Student: The target is a MarR family DNA-binding transcriptional regulator from Hyphomicrobiales: MSDSAGGAHAPMALDNRPLKDIETGRGMLEDQETVGPFEHKTDWPYYWITRVSARYISEMEKLLKPAGLDVPRWRVLHCLREHGALGVSEISEYCILKLNTTTKIVQRMTLDELVTTRSSPMDGRVTEVHLTRKGEEAAVRAAQFAQTIFDRTFSDFEQDEIAQINGLLKRVFEKLG

The starting design is a 71-residue minibinder: MPPLTEEEKEEIAISAVYARAHGYDPSDVLDSVLKKYPNIDDEMFDLALAILYDSDVFKEYKEKYREELGL

Here is the predicted structure of the unmutated complex.
Amino acid sequence: MSDSAGGAHAPMALDNRPLKDIETGRGMLEDQETVGPFEHKTDWPYYWITRVSARYISEMEKLLKPAGLDVPRWRVLHCLREHGALGVSEISEYCILKLNTTTKIVQRMTLDELVTTRSSPMDGRVTEVHLTRKGEEAAVRAAQFAQTIFDRTFSDFEQDEIAQINGLLKRVFEKLG
Amino acid sequence: MPPLTEEEKEEIAISAVYARAHGYDPSDVLDSVLKKYPNIDDEMFDLALAILYDSDVFKEYKEKYREELGL
């Protein structure tokens, strides 16, 4: 009856919430998804949306890893290249990362010489983050990885098919907001 | 702050695997780790980050801690 002889370790509490039962959590992740009014889960657009997103990120991971990057570093590099120097809180918002997490990632990227930081002249409490030359080169390289995946994915799509995908996804995005 | 014990390092890794397996937001998980262990060393932070953002590392550590997680 007791799990004392070989039971699972309870992980630490995250976000100050109590953790759910480990055994029931296991079943939740292996769920067979027959949901909604459709007979087959593959008729649900959300089935494909989640799987396309996950597969795209997985393909980017494969390209980023040998370049000494990962997804959060890629997001920060892209954000800084697009917007120029930013405060850490602005990066946190653009990258949809918690502020403490963003701060630590920026510190790691500083040690890798991808960025530099300095106090803002407008508000000394704000840390501005700047791409280095190495960071700019890494951002360009990561953009080339994304382009490679795009070209491979859409090589036999027509431009109006791509536009239709974008239009439909934007409508779904707006309806969920 | 004292360095992390080996038991604390294992707890961080197990928690990262658990959280990713259950669909927790990786940024929230890292925030929680940083709050509980503000002097986390760079090697351990990089491991937690890799568990949460690198699918190959996640698979490796999910198997490593299969029994501890009851999987």

How does it sit on the target?

Tutor: All structures and outcomes here come from computation, not from experiment. The binder's second helix lies against target residues Leu97 to Lys104, with binder Asp28 pairing with target Lys98 and binder Asp31 hydrogen bonding to target Asn100. The third helix meets target Lys104, Arg108 and Pro72, and the stretch after it reaches target Glu61 and Lys65. The first helix rests against target Pro11 and Leu19.

Student: Each mutant is compared with the parent sequence, the best design so far. What happens with binder alanine 21 to glycine and aspartate 46 to tyrosine?

Tutor: The mutant ranks far lower. Tyr46 lies against target Arg108 and hydrogen bonds to the backbone of target Lys104, but the salt bridge to Arg108 is gone, as are second-helix hydrogen bonds to target Asn100 and Thr101. Position 21 makes no consistent contact, though glycine may loosen its helix.

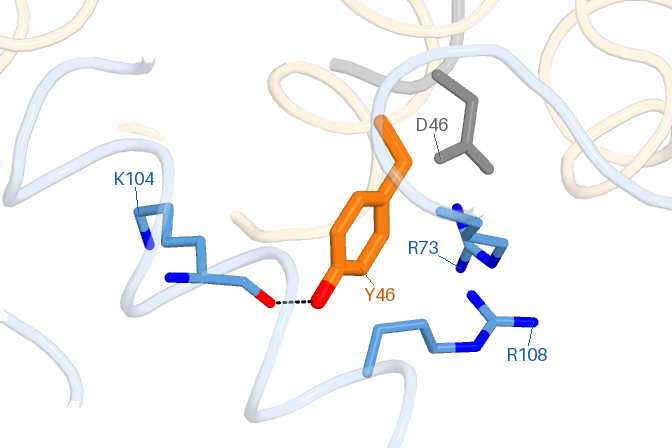
Aspartate 46 to tyrosine, with the old side chain gray, the new one orange, and target Arg73, Lys104 and Arg108 blue. Dashes in these pictures mark polar contacts in a single prediction; the description keeps to bonds found in a majority of the models.

Student: And isoleucine 40 to valine with phenylalanine 45 to tryptophan?

Tutor: Predicted binding is stronger, and this becomes the parent sequence. Trp45 keeps the contacts with target Lys104 and Arg108 and adds Thr101, while binder Tyr53 gains target Val71. Position 40 only grazes the target either way, so the larger ring is the likelier cause.

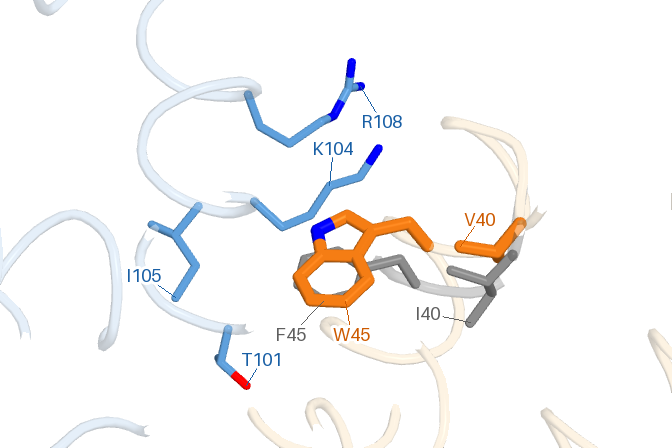
Phenylalanine 45 to tryptophan and isoleucine 40 to valine, with target Thr101, Lys104, Ile105 and Arg108.

Student: What about histidine 22 to tyrosine and serine 55 to arginine?

Tutor: That ranks much worse. Arg55 loses serine's side-chain hydrogen bond to target Glu61 and brings a positive charge near target Lys62, which may repel it. Position 22 stays peripheral, but binder Asp31 loses its bond to target Asn100.

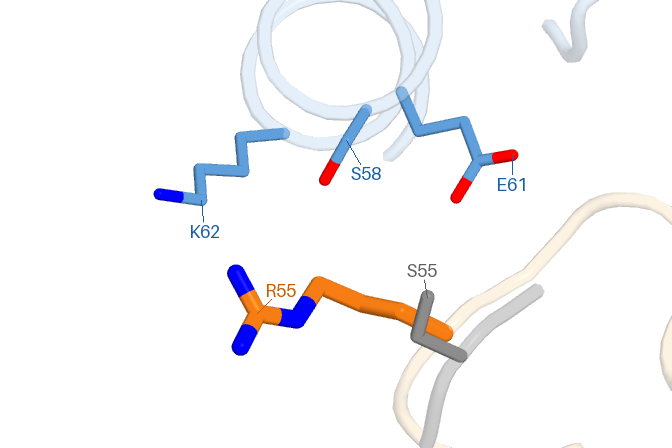
Serine 55 to arginine, with target Ser58, Glu61 and Lys62.

Student: Serine 15 to glutamate and serine 27 to threonine?

Tutor: The modelled interaction gets much weaker. Thr27 still touches target Leu97 but lacks serine's hydrogen bonds to target Lys98 and Thr101, perhaps because its branched side chain fits poorly. Glu15 loses light contacts with target Pro11 and Met12.

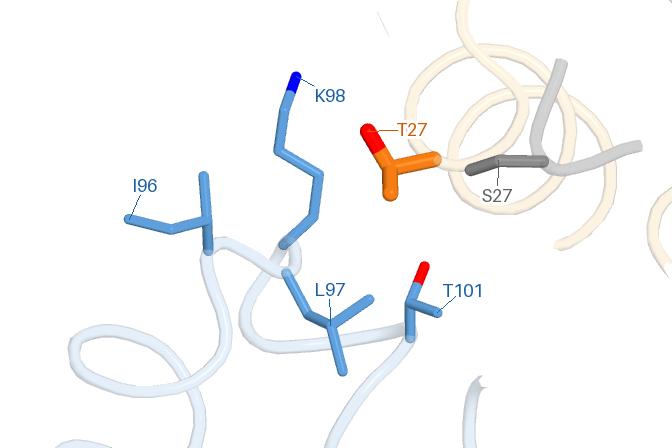
Serine 27 to threonine, with target Ile96, Leu97, Lys98 and Thr101.

Student: How do lysine 36 to arginine and aspartate 42 to tryptophan fare?

Tutor: The mutant ranks higher, so both substitutions are carried forward. Asp42 forms salt bridges with target Lys104 and Arg108, whereas Trp42 lies across both and reaches target Gln107 and Leu111. Lysine and arginine have long hydrocarbon stems, and covering them may be worth more than pairing with their exposed charges. Position 36 remains marginal.

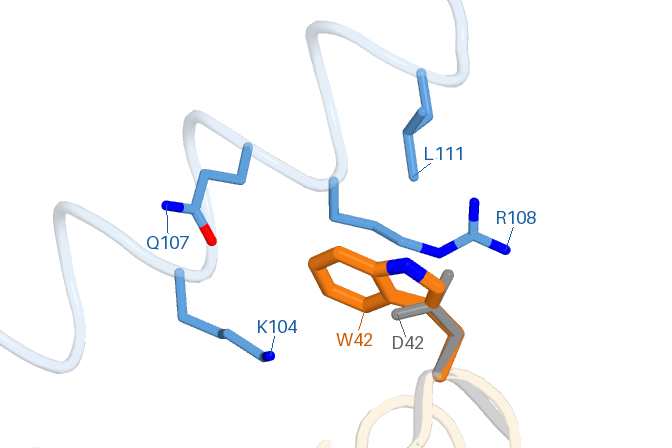
Aspartate 42 to tryptophan, the old binder overlaid on the new pose, with target Lys104, Gln107, Arg108 and Leu111.

Student: Aspartate 28 to serine with tyrosine 53 to valine?

Tutor: It ranks far lower, and the binder cannot be placed reliably. In the parent sequence, Asp28 pairs with target Lys98 and Tyr53 covers target Val71 and Pro72. Removing either the charge or the ring could be responsible.

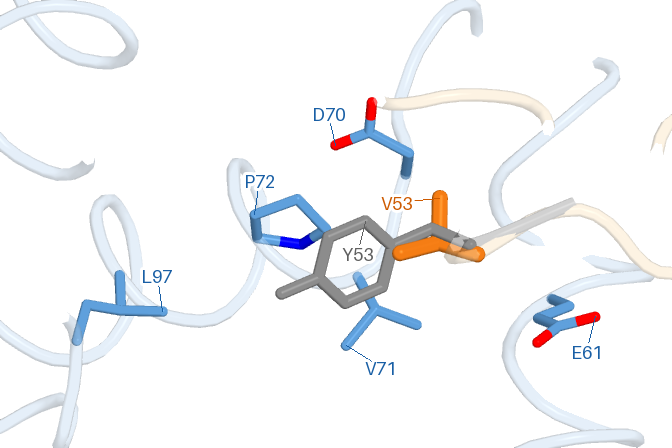
Tyrosine 53 to valine, overlaid on the earlier pose, with target Glu61, Asp70, Val71, Pro72 and Leu97.

Student: What comes of glutamate 11 to asparagine and serine 27 to aspartate?

Tutor: The ranking is essentially unchanged, and the parent sequence stays. Asp27 hydrogen bonds to target Thr101 and the Lys98 backbone, and adds packing against Lys98. However, binder Asp31 and Trp45 each lose a contact with target Thr101, so gains and losses may cancel. Position 11 has no stable partner either way.

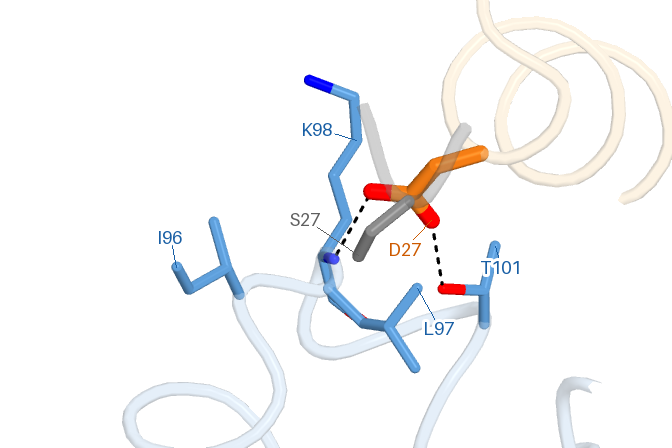
Serine 27 to aspartate, with target Ile96, Leu97, Lys98 and Thr101.

Student: And glutamate 11 to lysine with tryptophan 42 to aspartate?

Tutor: Predicted binding is weaker. The salt bridges return at position 42, but contact with target Gln107 and Leu111 goes. Since Arg36 remains and Lys11 makes no regular contact, this supports Trp42 as the source of the earlier gain.

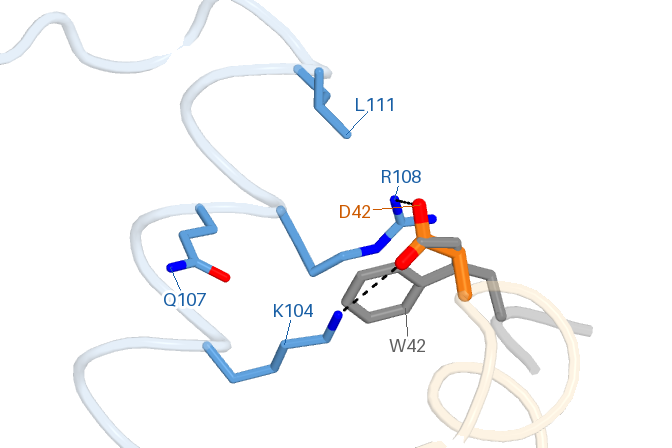
Tryptophan 42 to aspartate, with target Lys104, Gln107, Arg108 and Leu111.

Student: Glutamate 11 to aspartate and leucine 71 to aspartate?

Tutor: This ranks far worse. The binder's terminal Leu71 rests against target Leu29, a hydrophobic contact that aspartate does not keep, and binder Asp31 loses its bond to target Asn100. Position 11 stays unengaged, making the leucine's removal the likelier cause.

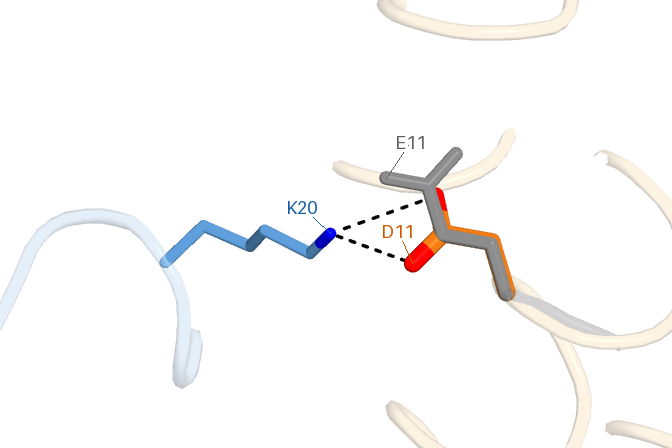
Glutamate 11 to aspartate, the old binder overlaid on the new pose, with target Lys20.

Student: What about isoleucine 14 to valine and leucine 30 to serine?

Tutor: The mutant ranks lower. Val14 gives up contact with target Lys20 and only brushes target His9 and Pro11. Ser30 still touches target Thr101 and adds a hydrogen bond to it, which apparently does not make up for shrinking two hydrophobic side chains.

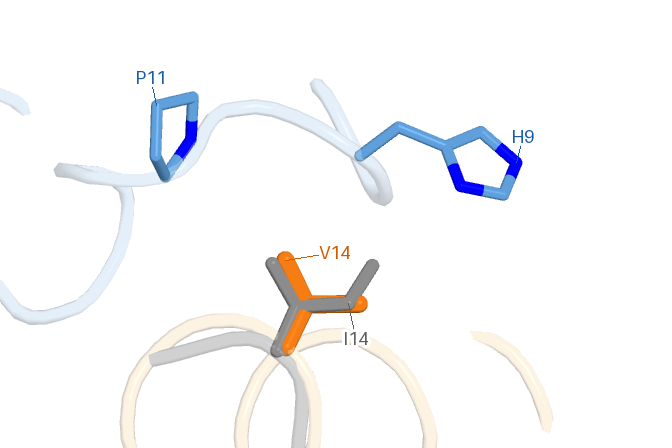
Isoleucine 14 to valine, the old binder overlaid on the new pose, with target His9 and Pro11.

Student: Arginine 36 to asparagine with aspartate 54 to glutamate?

Tutor: The modelled interaction gets weaker. Glu54 retains the salt bridge to target Lys65 but no longer nestles against it, so the shorter acid may fit better. Position 36 merely trades a glancing contact with target Arg17 for one with Met12.

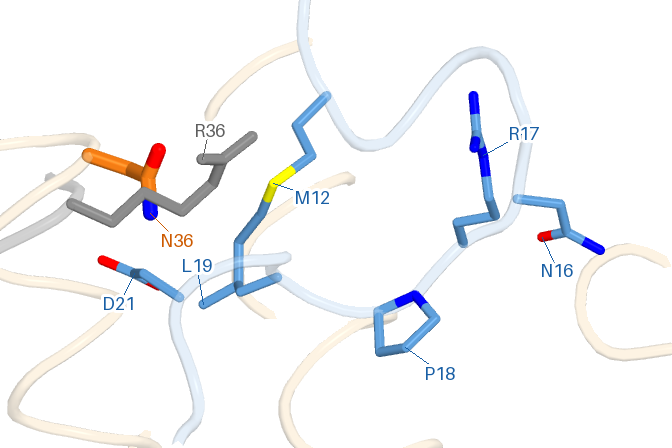
Arginine 36 to asparagine, with target Met12, Asn16, Arg17, Pro18, Leu19 and Asp21.

Student: How about alanine 19 to tyrosine and tyrosine 53 to glutamate?

Tutor: It ranks much lower, with no trustworthy binding arrangement. Both mutants that remove Tyr53 end this way, suggesting that its ring matters beside target Pro72. Still, Ala19 has no consistent target contact, and a bulky replacement could disturb the binder itself.

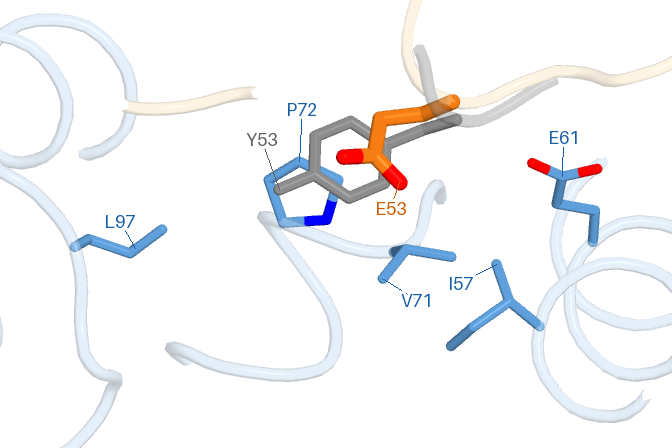
Tyrosine 53 to glutamate, with target Ile57, Glu61, Val71, Pro72 and Leu97.

Student: Serine 32 to isoleucine, together with aspartate 54 to glutamate?

Tutor: That ranks worse. Ile32 meets target Leu19 and Ile22 in place of Leu14. Glu54 again keeps its salt bridge but loses packing with target Lys65, and now approaches the like charge of target Asp70. Glutamate is a shared suspect, though it never appears alone.

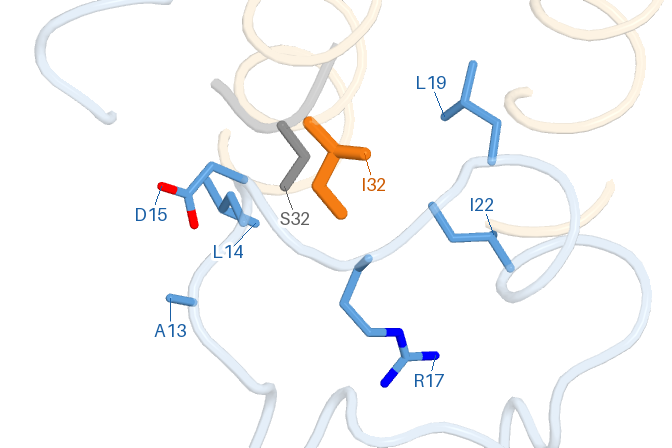
Serine 32 to isoleucine, with target Ala13, Leu14, Asp15, Arg17, Leu19 and Ile22.

Student: And isoleucine 14 to valine with arginine 20 to glutamine?

Tutor: Predicted binding is much weaker. Position 14 moves from target Lys20 to Pro11, and Gln20 loses a faint contact with target Glu61. These small changes do not explain so large a drop.

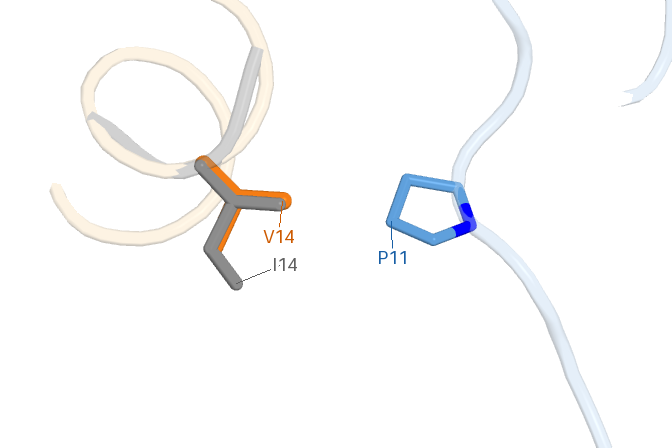
Isoleucine 14 to valine, the old binder overlaid on the new pose, with target Pro11.

Student: What happens with valine 29 to leucine and tryptophan 45 to phenylalanine?

Tutor: The mutant ranks far lower. Phe45 keeps target Lys104 but exchanges Thr101 for Ile105, while position 29 only skims target Leu14 in either form. This fits a preference for tryptophan at 45, although Leu29 may contribute.

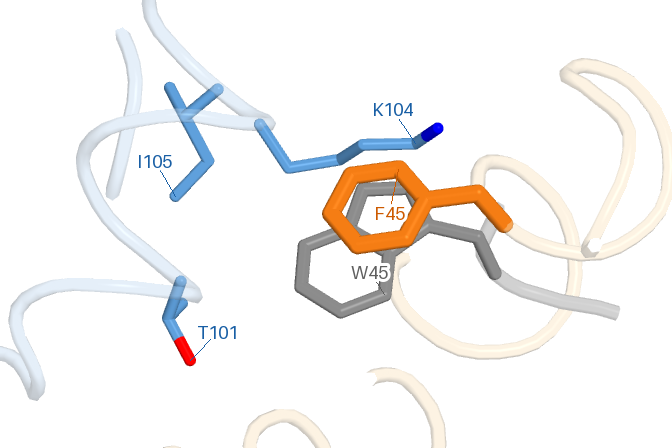
Tryptophan 45 to phenylalanine, with target Thr101, Lys104 and Ile105.

Student: Isoleucine 14 to glutamate and aspartate 56 to glutamate?

Tutor: The modelled interaction gets weaker. Glu14 loses the contact with target Lys20, whereas either acid at 56 pairs with target Lys65. Every mutant replacing Ile14 ranks lower, hinting that its hydrophobic bulk is useful.

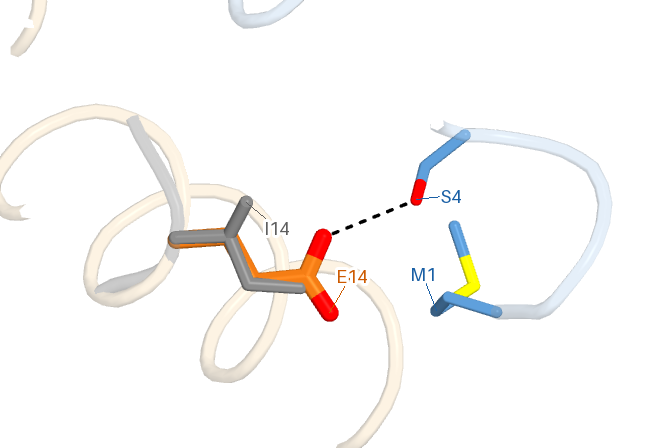
Isoleucine 14 to glutamate, the old binder overlaid on the new pose, with target Met1 and Ser4.

Student: What about serine 27 to aspartate and leucine 49 to histidine?

Tutor: This ranks better and becomes the parent sequence. His49 preserves leucine's contact with target Pro72 and adds a hydrogen bond to target Asp70. Asp27 sits against target Leu97, Lys98 and Thr101, hydrogen bonding to the latter two. The earlier mutant with Asp27 ranks level with its parent, so His49 plausibly supplies the gain, though the two may cooperate.

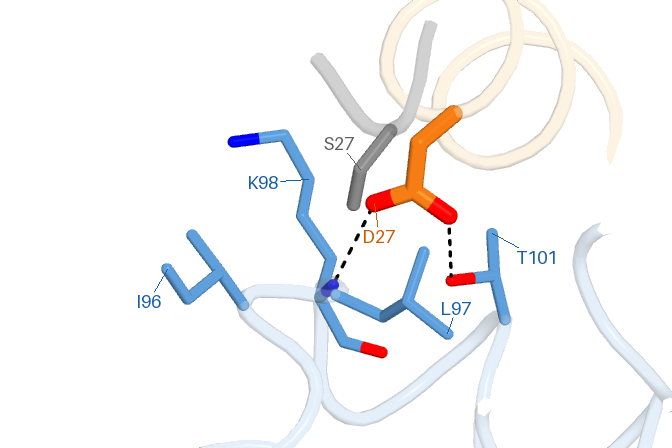
Serine 27 to aspartate, with target Ile96, Leu97, Lys98 and Thr101.

Student: And aspartate 27 to serine with serine 55 to proline?

Tutor: It ranks far worse, and its placement is too uncertain to read contacts from. Earlier parent sequences tolerate Ser27, so suspicion falls on proline. It lacks both the hydroxyl and the backbone amide hydrogen that Ser55 can offer target Glu61.

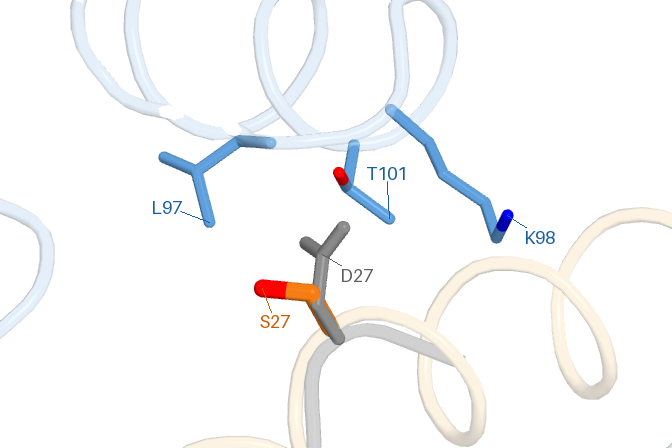
Aspartate 27 to serine, overlaid on the earlier pose, with target Leu97, Lys98 and Thr101.

Student: Which design is best overall?

Tutor: The one carrying Asp27, Arg36, Val40, Trp42, Trp45 and His49, which ranks far higher than the start: MPPLTEEEKEEIAISAVYARAHGYDPDDVLDSVLKRYPNVDWEMWDLAHAILYDSDVFKEYKEKYREELGL

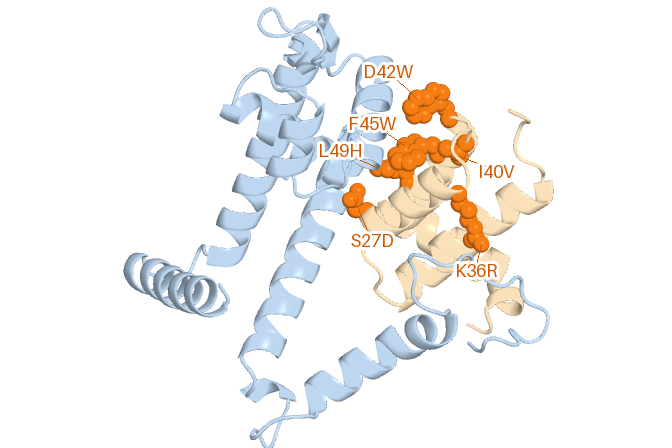
The final complex, with the target pale blue, the binder pale orange, and side chains that differ from the start as orange spheres.

Student: So what does this target want from a binder?

Tutor: The predictions favor large aromatic side chains at binder positions 42 and 45, lying against the target helix around Lys104. They favor histidine at 49, reaching target Asp70, and tyrosine at 53 beside target Pro72. Elsewhere they favor short polar side chains: binder Asp27, Asp28 and Asp31 along target Leu97 to Thr101, Asp46 facing target Arg108, Asp54 and Asp56 at target Lys65, and Ser55 at target Glu61. Serine also serves at 27.

They argue against replacing binder Tyr53 or Ser55, putting threonine at 27, lengthening Asp54, or making the hydrophobic residues at 14, 30 and 71 smaller or charged. The hydrogen bond from binder Asp31 to target Asn100 also looks worth protecting, since it disappears in several of the mutants that rank far lower. Because the substitutions come in pairs, each preference at a single position remains an inference.